Side-chain substitutions in a minibinder against a Sporosarcina LytTR-type protein

The site on this target, an HTH LytTR-type domain-containing protein from Sporosarcina, posed a problem of mixed chemistry. Aromatic and aliphatic side chains lay on its strands among charged residues, many of them acidic, with polar loops alongside. A binder had to cover the nonpolar surface while leaving the polar groups either a partner or access to water.

Target sequence: MVLMVRLNKKKVNMDYFEESDTNPKCKSPVVSCKTPILHCSVSNEMVRFIQDDNEEVVTIRLKINESHEFRDVEIMINCPEVDERLSRLIQQINQMMFSIHGKKDGNTYPIISDELLYIESVNDTTFLYTDREVFESDKKLYEFEEQLVNTRFLRISKNFIVNTSKIENVKALINGRFETSLSNGEKVIVNRHYVKSFRKHFLG

Starting minibinder, 71 residues: SGQFDRFLEQERARLAEMEAAPPAIIERALAELRREAEASGQAGRPLSDFELAEHRNRIMQLVRQFQREAQ

Predicted structure:
């Protein structure tokens, strides 16, 4: 597969855009702001992937509506279908917005889940690893697996859940397993029982 | 104690098998970890699974640090 990414500065379809006359930071599509709450939308550049035998275009249009009437962040994705690329993006968003509690020295700390490298069970005790620290948890590995089901975390062995966002490379082993290299230089093995799930969700 | 020495020997073998770093970097990281553990009183007493997990994590930090310094 030849992967080529370029920014396409071609405008999105102008038939769907209206200019705002009240907010110069807004692009299209925009509607007039008639209230003290300002709505702003920004069109992104098109991102094109060139594939063999066609000029396929993958278009992502980012629209940001900022207003005092919102109490929380809302992300809405309008698409014809959820493909593997979009599924991975959704998983990464979930992971970045989710925190886990870890214990160290009698204290409980919130840990942004994307900061974890992996979760390991040792003698029925669960350990959480970041680049800097190790934490303990009272949750079992299966509870983390359930909690992290819509994220980039994957169970890869009986005792190991890896943050696949931290994998830098993967090496196929002769016995049908994979060796993953993590961003901290550590290598962890995807055991045979878990290879199908790993291939589906990480290698795609 | 003997536990910590066995731990270091196991880690040396693991890091070498994984080709995690050049042997000189691995030995430097293990030596530094021993120095840190001796200073904190952990080299001569039994260690919990949590403390061993912390040491394993620390070795990887030291390996990364020393590799960056060698460039």

All structures and outcomes here were computed, so each ranking reflects a modelled interface and not a laboratory measurement.

The starting binder met the target mainly through helix 3, from Asp49 to Arg64, with further contacts from Arg14 and Met18 in helix 1. Each candidate was made from the best design up to that point, called the parent, and was compared with it.

1. Changing binder arginine 56 to tryptophan, in helix 3, gave a candidate that ranked lower than the parent. Arg56 had formed salt bridges with target Glu120 and Glu186 and a hydrogen bond to Tyr129. With tryptophan, the binder could not be placed reliably, so its new contacts were unknown. A bulky, neutral ring was probably a poor replacement for a positive charge beside these carboxylates. The parent was kept.

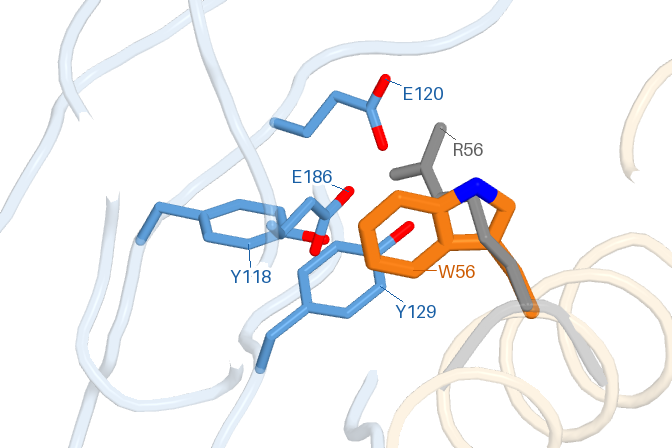
Arginine 56 to tryptophan, laid onto the parent's pose near target Tyr118, Glu120, Tyr129 and Glu186, with the old side chain gray, the new one orange and target residues blue. Here and below, any dashes link polar atoms that lie close in one sampled model; a bond that most other predictions lack is treated as absent in the text.

2. This candidate combined phenylalanine 50 to isoleucine with methionine 60 to leucine, both in helix 3, and it underperformed in silico. Ile50 lay against the same target residues as the ring had: Phe127, Val134, Phe135 and Glu136. Leu60 reached only Glu186, whereas methionine had extended along target Asn184, Gly185 and Glu186. Binder Ala53 also lost contact with target Phe127, and binder Arg56 lost its salt bridge to Glu186. The shorter, branched side chains may have fitted the surface less closely, but the cost could not be assigned to either one. Neither was retained.

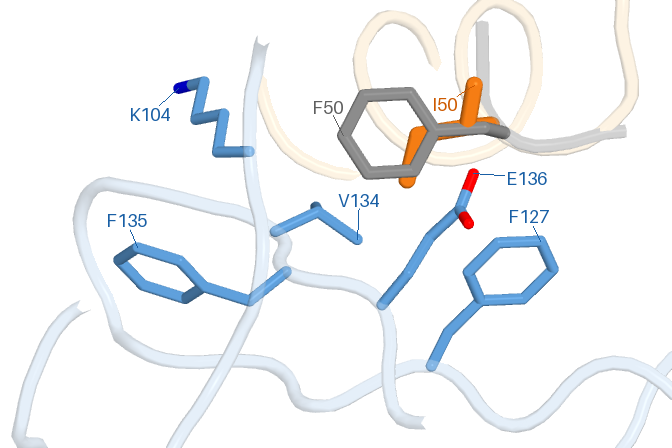
Phenylalanine 50 to isoleucine, with target Lys104, Phe127, Val134, Phe135 and Glu136.

3. The substitution of arginine 56 to lysine was predicted to strengthen binding. Lysine kept the salt bridge with target Glu120, gave up the one with Glu186, and rested against Tyr129 where arginine had hydrogen-bonded to it. Elsewhere, binder Asp49 lost contact with target Val122, and binder Gln61 stopped packing against target Arg132. These losses did not explain the gain. Taken with the tryptophan result, the outcome suggested that the position suited a positive charge, perhaps best on a slim chain that could lie along the tyrosine ring. This candidate became the parent.

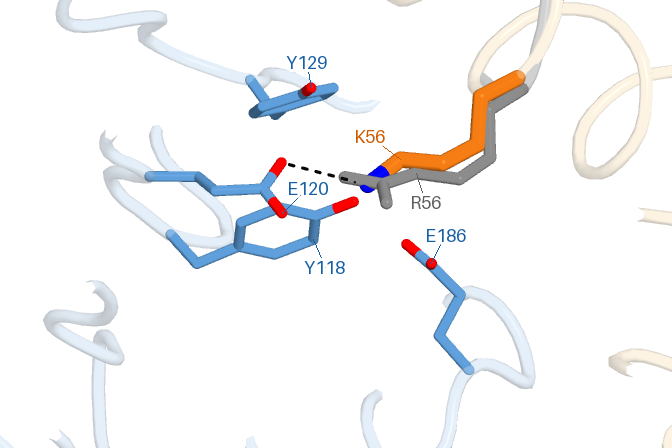
Arginine 56 to lysine, with target Tyr118, Glu120, Tyr129 and Glu186.

4. For alanine 53 to valine, in helix 3, the predicted effect was strongly negative. The alanine methyl group had sat against the rings of target Phe127 and Tyr129, and the valine candidate yielded no trustworthy bound arrangement. An alanine at an interface can mark a place where the partners approach too closely for anything larger. Valine probably crowded that spot, and its branching near the backbone is also less favorable in a helix. Ala53 stayed.

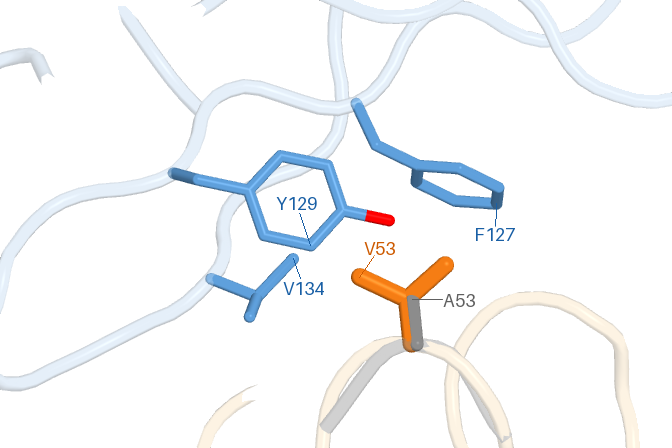
Alanine 53 to valine, laid onto the parent's pose, with target Phe127, Tyr129 and Val134.

5. A candidate carrying aspartate 49 to tyrosine, near the start of helix 3, ranked far lower. Asp49 had hydrogen-bonded to Asn123 in a target loop while touching Phe127. With tyrosine there, the position of the binder became uncertain. The large ring may not have fitted where a short polar side chain had met the loop, and the substitution was dropped.

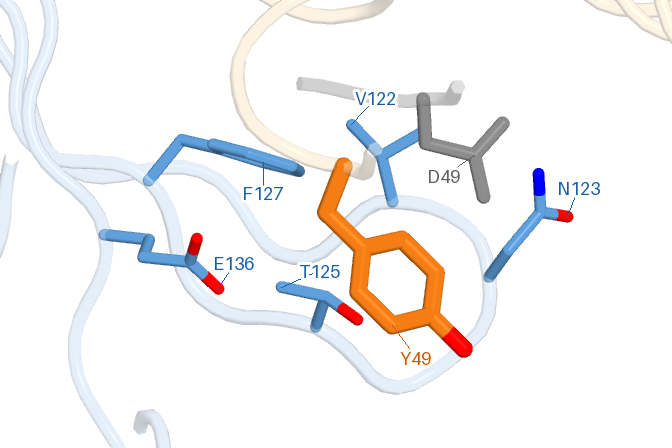
Aspartate 49 to tyrosine, with target Val122, Asn123, Thr125, Phe127 and Glu136.

6. At the same position, aspartate 49 to lysine was predicted to weaken binding. Lysine still touched target Phe127, and it made hydrogen bonds to Thr125 and to the backbone of Asn123. Farther along the helix, however, binder Glu54 lost its salt bridge with target Lys104. New hydrogen bonds need not add up to a better interface, particularly when a long, flexible side chain has to be held still to make them. The parent kept its aspartate.

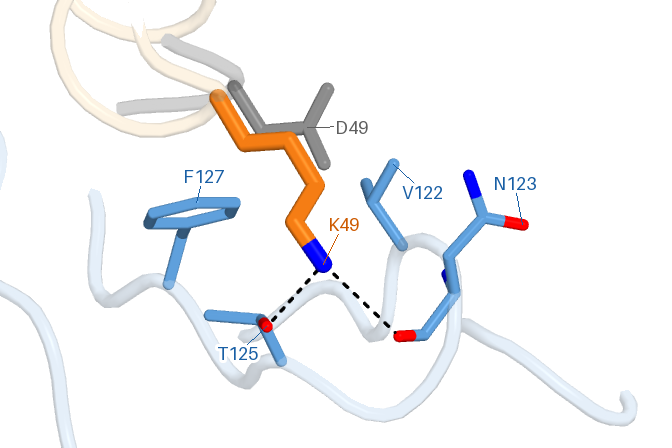
Aspartate 49 to lysine, with target Val122, Asn123, Thr125 and Phe127.

7. Late in helix 3, arginine 64 to lysine underperformed the parent in silico. Arg64 had formed a salt bridge with target Asp131 and leaned against Asn184, whereas lysine only grazed Ser183 and Asn184. The charge was unchanged, so the longer reach and broad guanidinium group of arginine were probably what engaged these loops. The exchange that had helped at position 56 thus did not transfer to a different setting, and Arg64 remained.

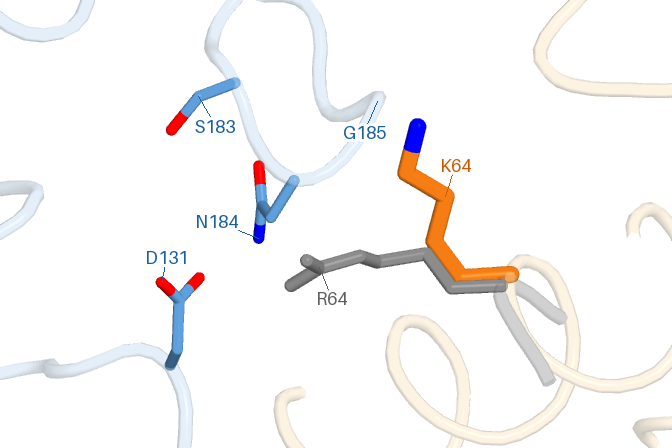
Arginine 64 to lysine, with target Asp131, Ser183, Asn184 and Gly185.

8. Changing alanine 20 to isoleucine, in the loop after helix 1, had a positive predicted effect. Alanine had scarcely reached target Gly185, but isoleucine settled against Lys187, a residue whose methylene chain offers nonpolar surface despite its charged tip. Binder Met18 also gained contact with target Ile189, as did binder Asp49 with target Val122. The larger side chain seemed to seat this part of the binder more fully on the target strand. Ile20 was carried forward with Lys56.

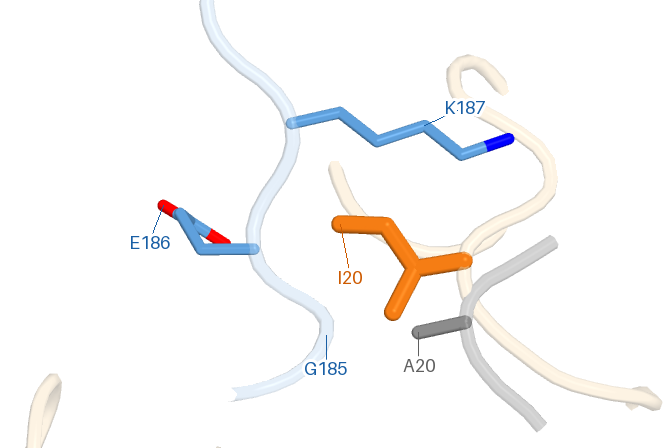
Alanine 20 to isoleucine, with target Gly185, Glu186 and Lys187.

9. With methionine 18 to valine, at the end of helix 1, the candidate ranked far below its parent. Valine preserved the backbone hydrogen bond to target Lys187 and the packing against it, but no longer reached Ile189. Binder Ile20 picked up contacts with target Gly185 and Glu186, which did not make up the difference. The likely costs were the lost hydrophobic contact and the weaker tendency of valine to form a helix. Met18 was kept.

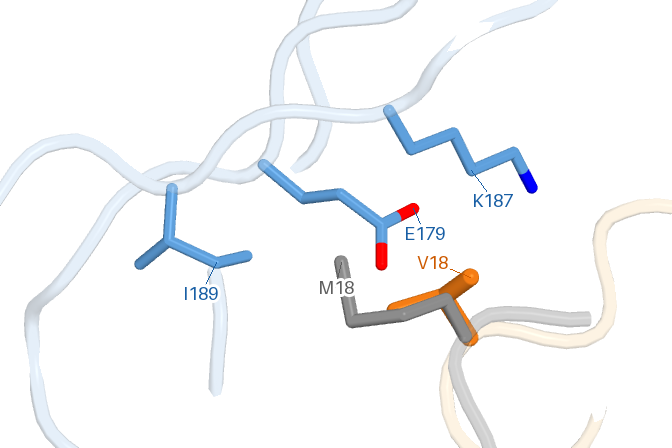
Methionine 18 to valine, with target Glu179, Lys187 and Ile189.

10. In helix 3, methionine 60 to histidine was predicted to weaken binding. Methionine had lain across target Gly185 and Glu186, while histidine met only Glu186. Leucine had shown the same narrowed contact in candidate 2, although alongside another substitution. Glycine leaves the backbone exposed, and a flexible, unbranched side chain could probably follow that surface better than a ring or a branched one. The parent was unchanged.

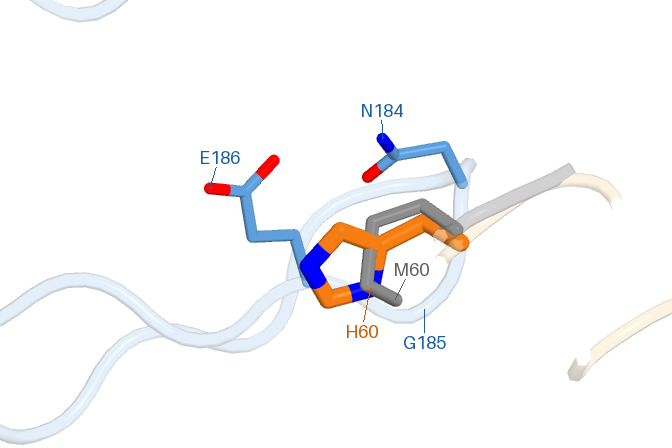
Methionine 60 to histidine, with target Asn184, Gly185 and Glu186.

11. This candidate paired leucine 8 to valine with glutamate 11 to glutamine, both in helix 1, and it outperformed the parent in silico. Neither position touched the target consistently before or after, so the contacts offered no explanation. Removing a negative charge might have helped near an acidic site, but the substitutions were not tested separately and neither could be given the credit. Both passed into the new parent.

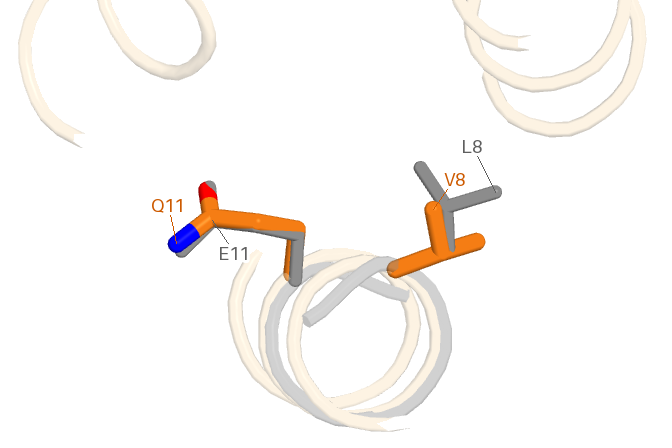
Leucine 8 to valine and glutamate 11 to glutamine, with no target residue near enough to be drawn.

12. Phenylalanine 50 to serine together with alanine 53 to proline had a strongly negative predicted effect. In this parent, Phe50 had covered target Lys104, Phe127, Val134 and Phe135, whereas serine touched only Glu136. Pro53 still met target Phe127 and Tyr129, but binder Asp49 lost both its hydrogen bond to Asn123 and its contact with Phe127. Serine offers little nonpolar surface, and proline lacks the amide hydrogen used in helical hydrogen bonding, so it may have distorted helix 3. Either or both could have been responsible, and neither was kept.

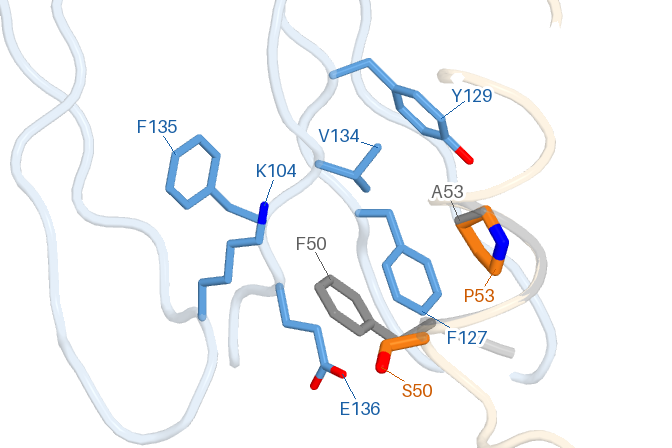
Phenylalanine 50 to serine and alanine 53 to proline, with target Lys104, Phe127, Tyr129, Val134, Phe135 and Glu136.

13. The substitution of glutamate 54 to tryptophan, in helix 3, left the ranking essentially unchanged. Glu54 had formed a salt bridge with target Lys104 and rested on Val134, while tryptophan merely brushed Val134. The salt bridge therefore appeared to contribute little, as often happens when water competes for the charged groups. This also cast doubt on its loss as the explanation for candidate 6. With nothing gained, Glu54 stayed.

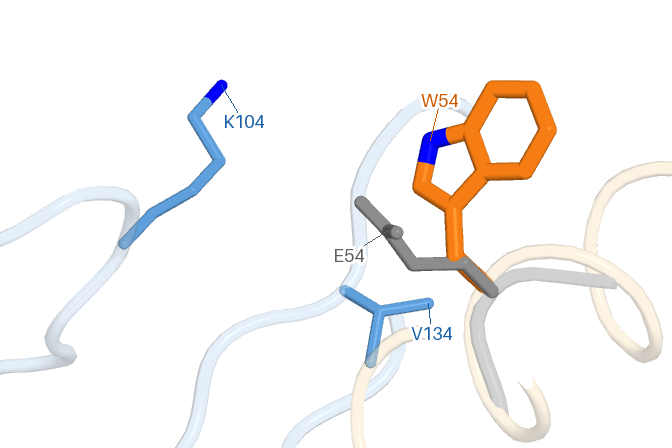
Glutamate 54 to tryptophan, with target Lys104 and Val134.

14. In the loop after helix 1, glutamate 19 to glycine ranked about level with the parent. Both residues made only glancing contact with target Lys187. Unlike its binder neighbors Met18 and Ile20, this side chain seemed to add little to the interface, which showed how much adjacent positions could differ. The glycine was not carried forward.

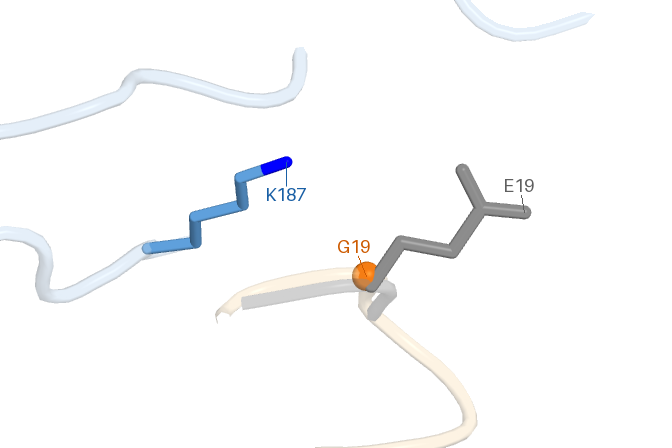
Glutamate 19 to glycine, with target Lys187.

15. Aspartate 49 to tyrosine was tried on the parent that now included Val8, Gln11 and Ile20, and it was predicted to weaken binding greatly. Aspartate had still hydrogen-bonded to target Asn123 and touched Phe127, and the tyrosine candidate again had no dependable placement. Gains elsewhere in the binder did not rescue it, which pointed to a local problem of fit. The parent was retained.

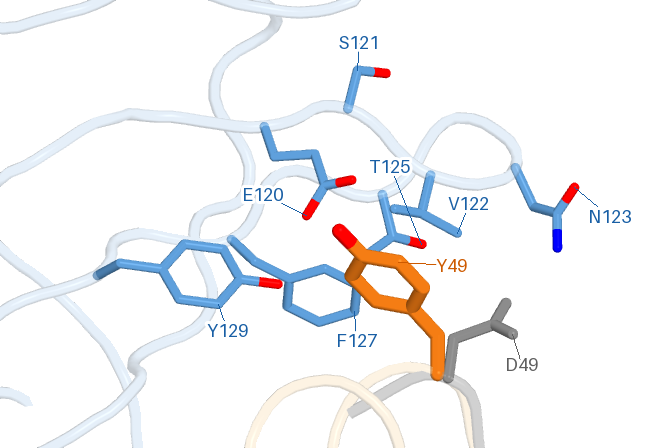
Aspartate 49 to tyrosine, laid onto the parent's pose, with target residues including Val122, Asn123, Thr125 and Phe127.

16. Changing aspartate 49 to methionine produced a lower-ranking candidate. Methionine lay against target Val122 and Phe127, but the hydrogen bond to Asn123 was gone. Across this position, flexible lysine and methionine cost less than tyrosine, yet none matched aspartate. All were larger and lacked its negative charge, so size, charge and hydrogen-bond geometry could each have mattered. Asp49 was kept.

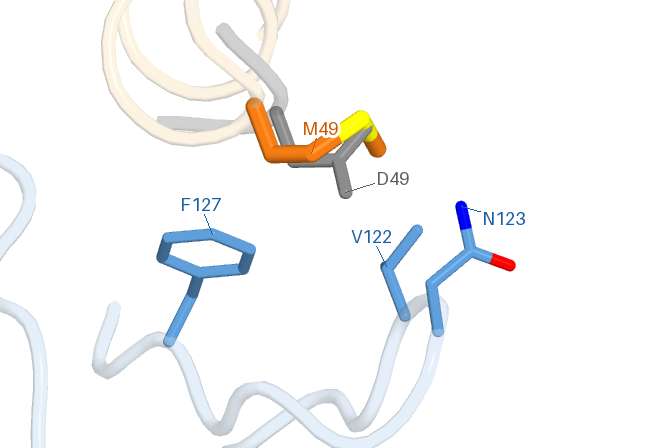
Aspartate 49 to methionine, with target Val122, Asn123 and Phe127.

The best design overall was candidate 11, which carried leucine 8 to valine, glutamate 11 to glutamine, alanine 20 to isoleucine and arginine 56 to lysine. It ranked far higher than the starting binder, and its interface was predicted with confidence.

Final sequence: SGQFDRFVEQQRARLAEMEIAPPAIIERALAELRREAEASGQAGRPLSDFELAEHKNRIMQLVRQFQREAQ

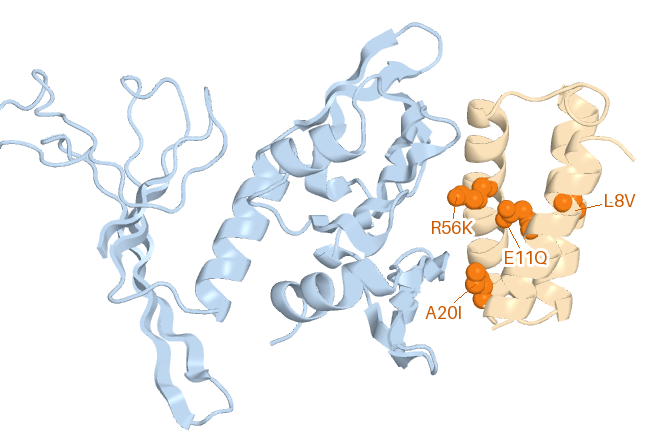
The whole final complex, with the target pale blue, the binder pale orange and the side chains that differ from the start shown as orange spheres.

For this target, the predictions favored a helix fitted closely over Phe127, Tyr129 and Val134. On the binder, that meant a small alanine at 53, a short, acidic aspartate at 49 facing target Asn123, and probably an aromatic ring at 50, although that position was never changed alone. Positive side chains were favored opposite the target's carboxylates, with lysine at 56 for Glu120 and arginine at 64 for Asp131. Along the target strand from Gly185 to Ile189, the preference was for nonpolar side chains with enough reach: methionine at binder positions 18 and 60, and isoleucine at 20.

The final model also kept a salt bridge from binder Arg14 to target Glu186, and hydrogen bonds from binder Asn57 and Gln61 to the backbone of the target loop from Thr130 to Arg132, but those positions were not varied. Binder positions 19 and 54 tolerated the substitutions tried, and Val8 and Gln11 were supported only as a pair. The predictions argued against large rings at 49 or 56, long side chains at 49, valine at 18 or 53, histidine at 60, lysine at 64, and the combination of serine at 50 with proline at 53.